# Minibinder Variants Against an LPD7 Domain-Containing Protein

The target was an LPD7 domain-containing protein from Xanthomonadaceae.

Target sequence: MNEIRRTDAQASEKPSFIIPASVAPYYHLDGRVMRSAARPDKIEVVDRGSRMHAYRPVSAFTIRSMVQMAEARGFQEIAITGDAAFQSRAYIEATDRNIGVKGYTPTAKDMEILKNRADRREAKENPKVQAFLAATEKKLMTAAARKFPELKEAFAVRAATDKHAETLQGDKAQAQFRSAMNDRIALALHRGEPLPEVKIRQEPTKATSKDGQER

Starting binder sequence: MSEADERLARELVRKYVYRGAPISVDDLLRYSIEELEALFRAAALEIMEAAANPNLPDDDKNPAFNPQLRRAHQLFDAVEAALEIKRRRQ

Structure prediction before any mutation:
């Protein structure tokens, strides 16, 4: 059973049922049952105040929502039970919010994700990263590269990214590829690491559907 | 729920989220309540799918690295506002 339970010293107090504004619009409340606003027949969470049960399948968004609710209710420590995917994601979201986690040992991958998240938060304040992301036209790219010469290579990688994205079928796939590559470029600029390479995916042999052409 | 409304909602998500068209509550007021409800659900689904990446922090804290998520939130908020206005006028 996928569950988040309060375990700090205040766990025996009268339970709070606060639902923060960042969570409330995405659910319809039917007593203690939280249904998806996007799919109202889907029960997502049973909210018992000091503990919350997630119905399977549980989305990463709902796991985050449960932790945001825990944060809003002043939880300082939680126990997480359930399948490995649920525990891993809930641990990451809780740790990012300085909520202690009892009984779960994070994996190396969990710790890598947390480090990447911390680095991304820092990268937003890095002037070189800001200049890279703001430079959407040739004039701006030239000015940014004058101030930060390493951006010349970063813009070349972005141009290769854009060219490869044009070979992908559908606006969503193109946007996701551009976003993922820009994220990797920005993180590498922040860390002072070599810039990522654009892997040239071989042209699809024949698509049987618009999306999911990975096979 | 109408297949036509769902199809329109997917088209509007492509327009506003992936192609980057300016999002305006006034422009959204041209659609019916049923069309806006379908668009509300489609925008919510985009936000939920974007949150699937565990490497990204809270969506509001990292709009520079995920512009599609930022635009999905903007669309969601604008549709909610348009629905409020339309329902008040009924």
């Amino acid at each position: 059973m996928n569950e988040i339970r309060r375990t700090d010293a205040q766990a025996s107090e009268k339970p709070s049922f606060i639902i923060p504004a960042s969570v409330a619009p995405y659910y319809h409340l039917d007593g203690r049952v939280m249904r998806s606003a996007a799919r109202p027949d889907k029960i997502e969470v049973v909210d018992r105040g000091s503990r919350m049960h997630a119905y399977r399948p549980v989305s990463a968004f709902t796991i985050r929502s449960m932790v945001q609710m825990a944060e809003a209710r002043g939880f300082q420590e939680i126990a997480i039970t359930g399948d490995a995917a649920f525990q891993s994601r809930a641990y990451i979201e809780a740790t990012d919010r300085n909520i202690g986690v009892k009984g779960y040992t994070p994996t190396a991958k969990d710790m890598e994700i947390l480090k990447n998240r911390a680095d991304r938060r820092e990268a937003k304040e890095n002037p070189k990263v800001q200049a890279f992301l703001a430079a959407t036209e040739k004039k701006l790219m030239t000015a940014a590269a004058r101030k930060f010469p390493e951006l010349k290579e970063a813009f070349a990688v972005r141009a290769a990214t854009d060219k490869h994205a044009e070979t992908l079928q559908g606006d969503k796939a193109q946007a996701q590829f551009r976003s993922a590559m820009n994220d990797r470029i920005a993180l590498a600029l922040h860390r002072g690491e070599p810039l990522p390479e654009v892997k040239i995916r071989q042209e699809p042999t024949k698509a049987t559907s618009k999306d999911g052409q990975e096979r | 729920m109408s297949e036509a409304d769902e199809r329109l909602a997917r088209e509007l998500v492509r327009k506003y989220v992936y192609r980057g068209a300016p999002i305006s509550v006034d422009d959204l007021l041209r659609y019916s309540i049923e069309e806006l409800e379908a668009l509300f659900r489609a925008a919510a689904l985009e936000i939920m799918e974007a949150a699937a990446n565990p490497n990204l922090p809270d969506d509001d804290k990292n709009p520079a690295f995920n512009p599609q998520l930022r635009r999905a939130h903007q669309l969601f908020d604008a549709v909610e506002a348009a629905l409020e206005i339309k329902r008040r006028r009924q």

All structures and binding effects here are computed predictions, not measurements.

## Round 1: Phe76 to Tyr

Mutating the binder's Phe76 to Tyr, in helix 4, sent computed binding far down, so the starting design remained the parent sequence. The phenylalanine had rested against target Pro25 and Tyr26, whereas the variant could not be placed confidently. Tyrosine adds only a hydroxyl, which may have been costly to bury among these rings.

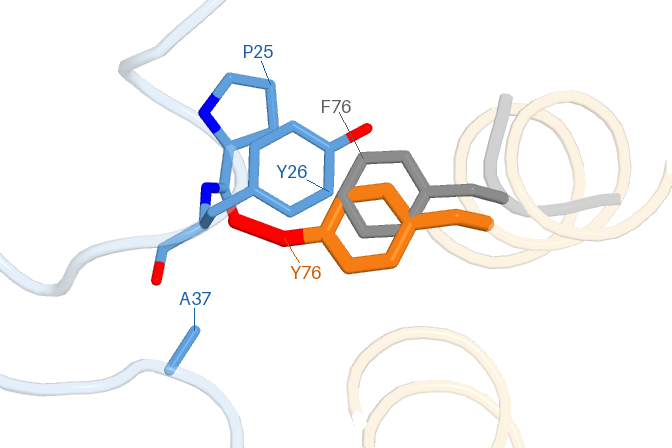
Phe76 to Tyr, with the old side chain in gray, the new one in orange, and target Pro25, Tyr26 and Ala37 in blue. These views use one predicted model apiece and draw its polar contacts as dashes; the discussion ignores those that don't recur across predictions.

## Round 2: Ala52 to Val

Ala52 to Val, in helix 3, ranked far lower than the parent sequence and was dropped. Alanine had only grazed target Ala60 and Arg89, and with valine no reliable binding mode emerged. A light contact need not mean spare room, and the larger side chain may have crowded this spot.

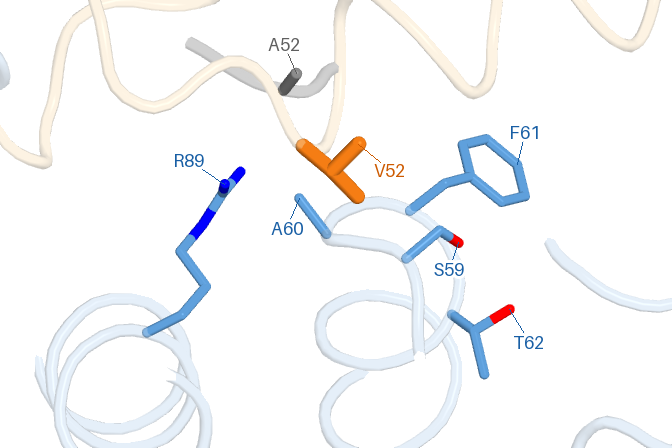
Ala52 to Val, overlaid on the earlier pose near target Ala60, Phe61 and Arg89.

## Round 3: Ala64 to Leu

The loop mutation Ala64 to Leu was predicted to boost binding and entered the parent sequence. Alanine had touched target Leu133, while leucine lay against target Ala123 and Ala186. Its longer reach probably buried more nonpolar surface. The gain came despite a lost hydrogen bond between binder His73 and target Tyr26.

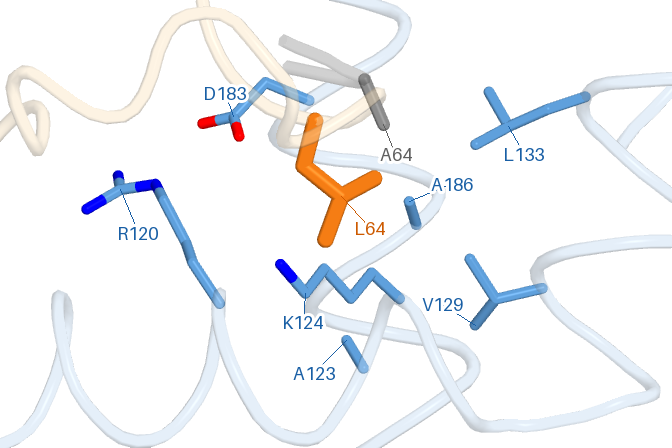
Ala64 to Leu near target Ala123, Leu133 and Ala186, with the old binder overlaid on the new pose.

## Round 4: Ala52 to Met and Pro57 to Lys

Together, Ala52 to Met and Pro57 to Lys scored far below the parent sequence, and neither was kept. Ala52 had brushed target Ala60 and Arg89, and Pro57, in the loop, had leaned on target Arg120. The variant's placement was uncertain. Methionine may have been too bulky, or lysine may have loosened the loop and repelled the arginine, but their effects could not be separated.

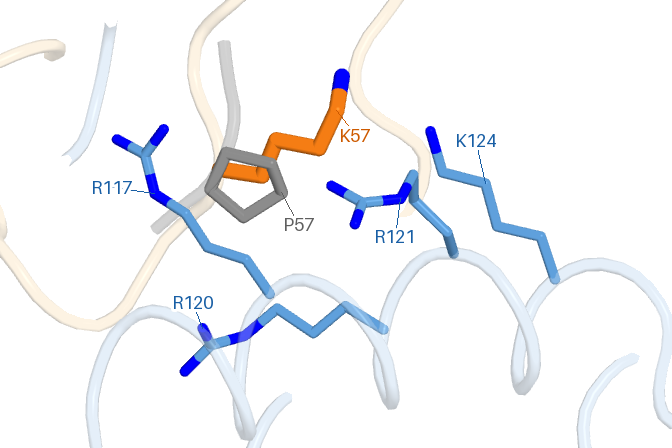
Pro57 to Lys beside target Arg117, Arg120, Arg121 and Lys124.

## Round 5: Ala44 to Leu

Computed binding went down sharply with Ala44 to Leu, which was discarded. This helix 3 alanine had sat against target Tyr26, and the variant gave no dependable complex. A methyl group may have allowed a close approach that leucine obstructed.

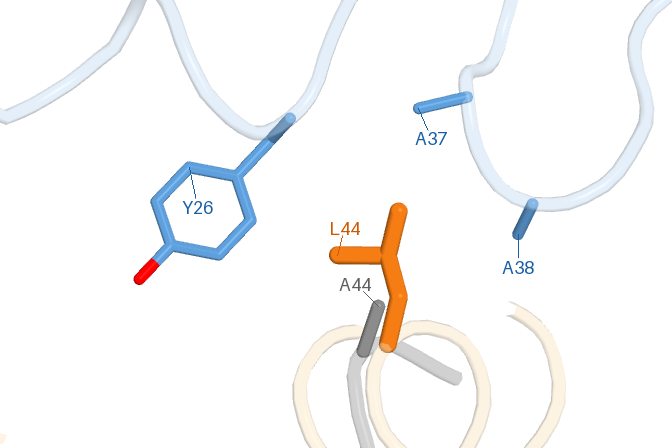
Ala44 to Leu with target Tyr26, Ala37 and Ala38.

## Round 6: Leu64 to Val

Leu64 to Val ranked much lower, so leucine stayed. Valine met target Leu133 in place of Ala123 and Ala186, much as alanine had. Its shorter reach and branching near the backbone may have suited the loop poorly, though the contacts alone did not explain so large a drop.

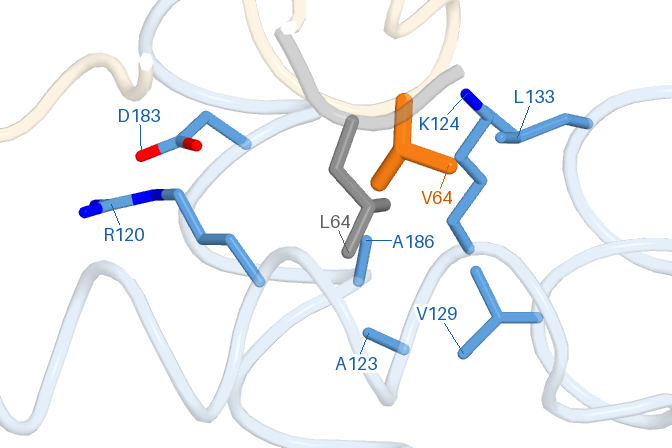
Leu64 to Val among target Ala123, Leu133 and Ala186.

## Round 7: Ile47 to Trp

Ile47 to Trp, in helix 3, scored below the parent sequence and was set aside. Tryptophan kept isoleucine's contact with target Tyr26 and added target Phe61. Elsewhere, the backbone of binder Ala52 gained a hydrogen bond to target Arg89, and binder Phe65 and Pro67 met target Lys124 and Ser179, respectively. These gains left the decline unexplained and showed that added contacts need not improve a design.

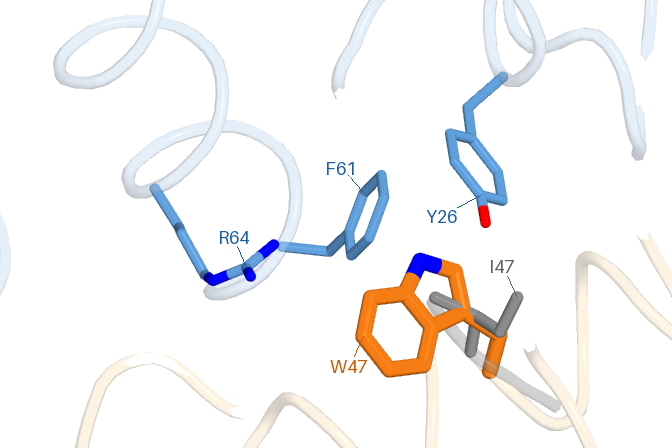
Ile47 to Trp with target Tyr26, Phe61 and Arg64.

## Round 8: Tyr18 to Asp

In helix 1, Tyr18 to Asp was predicted to diminish binding greatly and was not retained. The tyrosine had lain across target Asp171, Lys172 and Ala175, and without it the binder had no well-defined position. Aspartate removed a broad packing surface and may also have been repelled by Asp171.

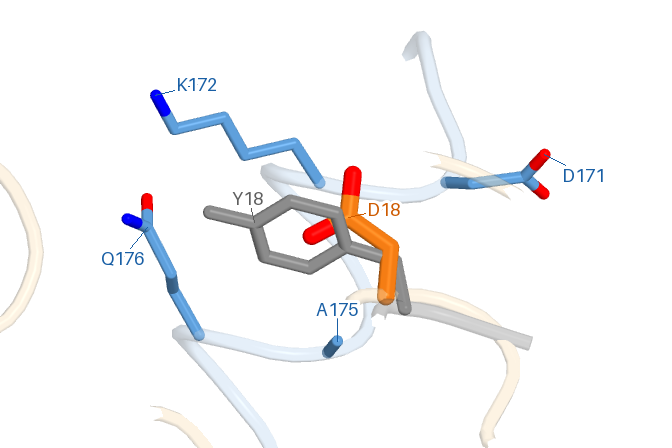
Tyr18 to Asp, overlaid on the earlier pose beside target Asp171, Lys172 and Ala175.

## Round 9: Leu64 to Tyr

With Leu64 to Tyr, the design ranked far lower, and the parent sequence stood. Leucine's contacts with target Ala123 and Ala186 gave way to an unreliable model of the complex. Taken with the alanine and valine results, this suggested a site suited to leucine's shape, where a rigid, polar-tipped ring fitted poorly.

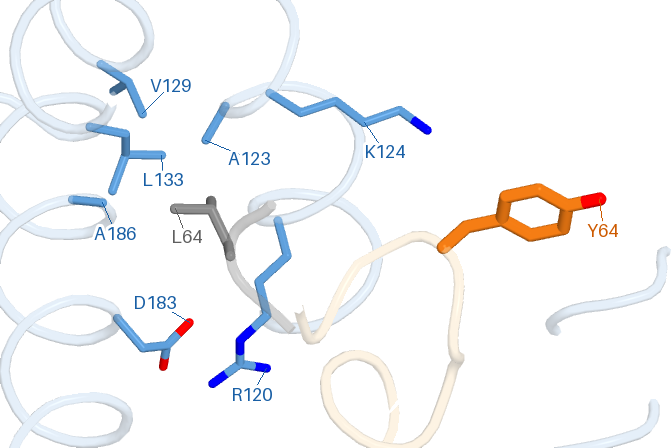
Leu64 to Tyr, overlaid on the earlier pose near target Ala123, Leu133 and Ala186.

## Round 10: Leu56 to Pro and Leu64 to Ala

Leu56 to Pro with Leu64 to Ala left computed binding about level, and the pair was not adopted. The backbone of Leu56 had hydrogen-bonded to target Arg117, whereas proline only skimmed target Arg120. Ala64 gave up target Ala123 and Ala186 for a faint touch on Leu133.

Elsewhere in the loop, binder Asn55 gained packing against target Ile113 and a hydrogen bond to Arg120, and binder Asp59 formed a salt bridge with target Arg64. Since alanine had ranked below leucine in round 3, proline may have compensated by reshaping the loop.

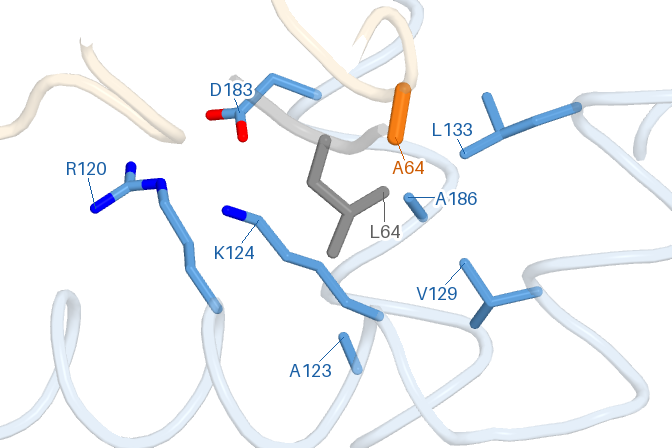
Leu64 to Ala with target Ala123, Leu133 and Ala186.

## Round 11: Glu49 to Arg

Glu49 to Arg, in helix 3, scored far below the parent sequence and was rejected. Glutamate had formed a salt bridge with target Lys172, and the variant found no convincing placement. Reversing the charge probably turned attraction into repulsion.

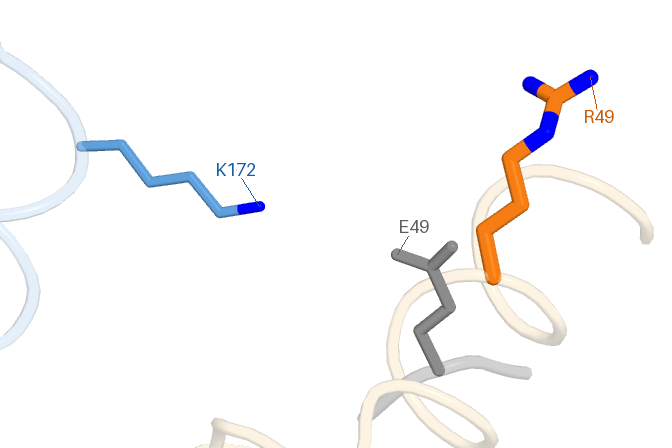
Glu49 to Arg beside target Lys172.

## Round 12: Glu80 to Arg

Computed binding went up with Glu80 to Arg, which joined Leu64 in the parent sequence. This helix 4 glutamate had made no consistent contact with the target. Arginine reached target Pro25, and binder Phe40 also settled against target Ala37. No new salt bridge appeared, so the benefit may have come from packing by the longer side chain.

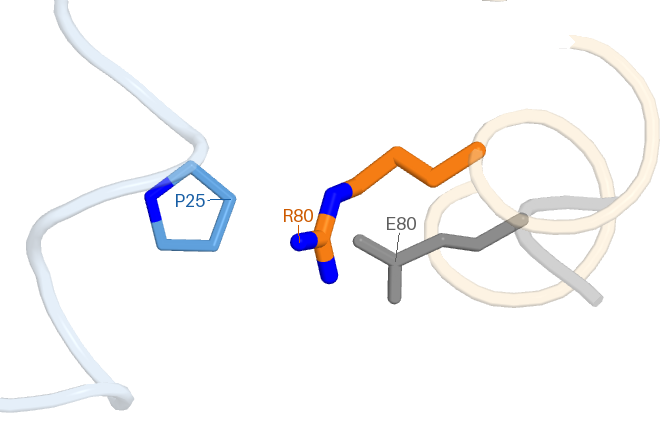
Glu80 to Arg beside target Pro25.

## Round 13: Tyr18 to Lys

Tyr18 to Lys ranked far lower and was not carried forward. In this parent sequence the tyrosine had covered target Asp171 and Lys172, but with lysine the binding mode was unresolved. Both charges had now fared poorly here, suggesting that the ring's packing mattered more than pairing with either charged neighbor.

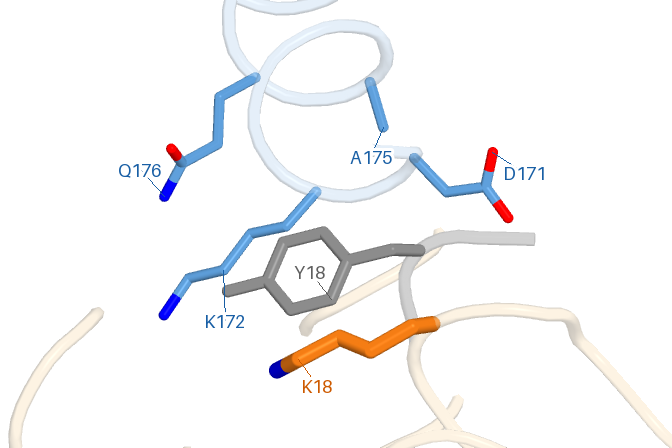
Tyr18 to Lys with target Asp171, Lys172, Ala175 and Gln176.

## Round 14: Glu49 to Lys

Glu49 to Lys was predicted to diminish binding severely, and glutamate stayed. The mutation removed the acidic partner of target Lys172, and no trustworthy complex resulted. The agreement with arginine pointed to charge as the likely cause.

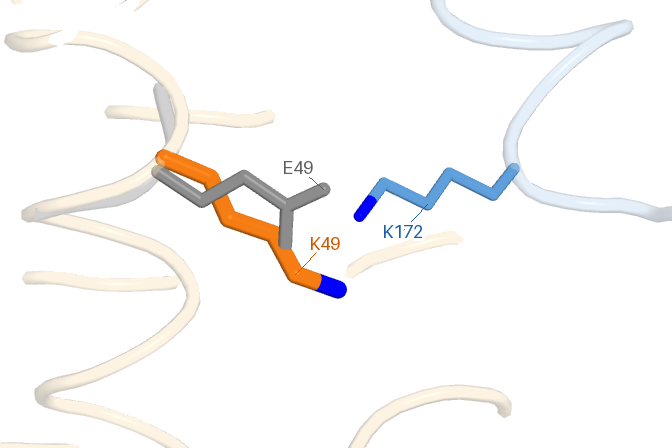
Glu49 to Lys, overlaid on the earlier pose beside target Lys172.

## Round 15: Phe76 to Asn

Changing Phe76 to Asn drove computed binding far down, leaving the parent sequence in place. Phenylalanine had pressed against target Pro25 and Tyr26, while asparagine scarcely reached Tyr26, and the binder shifted. Its Phe40 moved from target Ala37 to Pro25, and its Arg41 and Pro57 lost target Ala38 and Arg120, respectively.

A new salt bridge from binder Asp59 to target Arg120 and packing of binder Pro63 against target Arg64 did not make up the loss. Together with round 1, this suggested that a wholly nonpolar ring helped hold the binder in position.

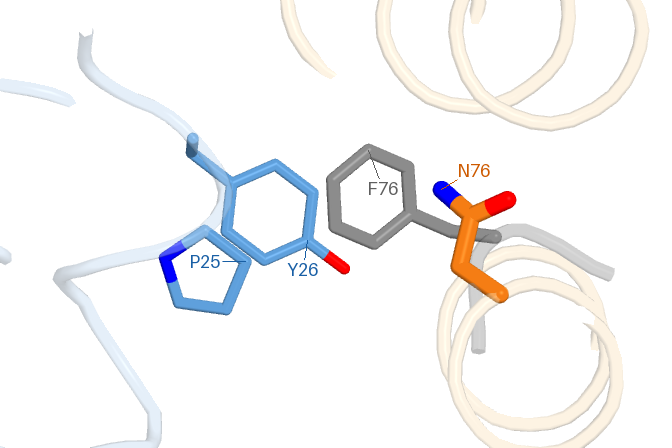
Phe76 to Asn with target Pro25 and Tyr26.

## Round 16: Ile47 to Thr and Met48 to Phe

Ile47 to Thr and Met48 to Phe, neighbors in helix 3, together scored above the parent sequence, and both were kept. Threonine preserved isoleucine's contacts with target Tyr26 and Phe61. Methionine had touched only target Phe61, whereas phenylalanine also engaged Tyr26 and Tyr27.

Binder Arg41 and Ala44 gained contacts with target Pro40 and Ala37, respectively, and the backbone of binder Ala52 hydrogen-bonded to target Arg89. Binder Gln68 lost its packing against target Ala175. Fuller aromatic packing was a plausible source of the gain, but neither mutation was tested alone.

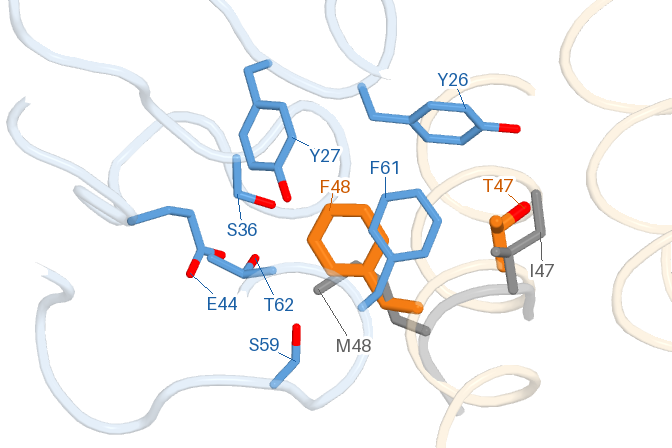
Met48 to Phe and Ile47 to Thr with target Tyr26, Tyr27 and Phe61.

## Round 17: Arg41 to Met

Arg41 to Met, in helix 3, ranked far lower and was dropped. Arginine had stretched along target loop residues Ala38 and Pro40, and the variant could not be positioned with confidence. Methionine can also pack against such residues, so those contacts did not fully explain the loss. Arginine's length or charge may have mattered.

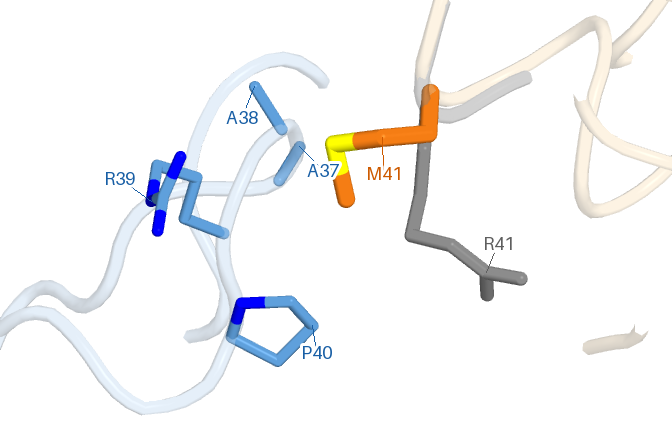
Arg41 to Met, overlaid on the earlier pose near target Ala38, Arg39 and Pro40.

## The resulting design

The best design came from round 16 and carried Ile47 to Thr, Met48 to Phe, Ala64 to Leu and Glu80 to Arg. It ranked far higher than the start, with a confidently predicted interface. In this model, binder Leu64 lay against target Leu133, so its exact partners varied between structures.

Final binder sequence: MSEADERLARELVRKYVYRGAPISVDDLLRYSIEELEALFRAAALETFEAAANPNLPDDDKNPLFNPQLRRAHQLFDAVRAALEIKRRRQ

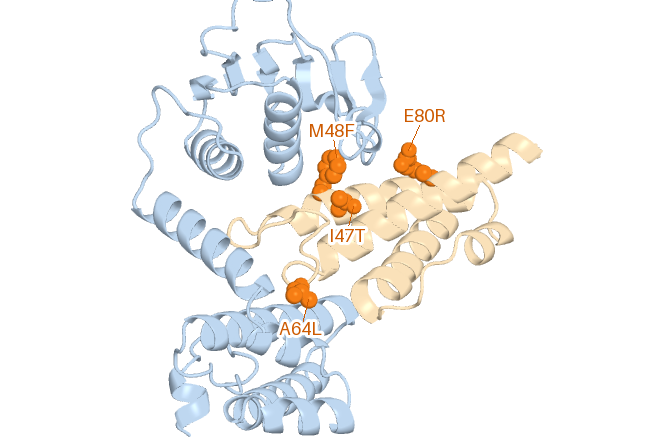
The final complex, with the target in pale blue, the binder in pale orange, and side chains that differ from the start as orange spheres.

## What the predictions favored

The predictions favored nonpolar rings at binder positions 48 and 76, against the target patch of Pro25, Tyr26, Tyr27 and Phe61, although Phe48 was only tested alongside Thr47. Nearby, they favored arginine at binder positions 41 and 80, reaching target Ala38 and Pro40 from the first and Pro25 from the second. The target helix bearing Asp171 and Lys172 was best matched by binder Tyr18 for packing and Glu49 for its negative charge. In the binder's loop, which hydrogen-bonded to target Asn116, Arg117 and Arg120, leucine was the preferred side chain at position 64.

On the binder, the predictions argued against enlarging Ala44 or Ala52, and against tryptophan at 47, methionine at 41, valine or tyrosine at 64, added polarity at 76, either charge at 18 and a positive charge at 49.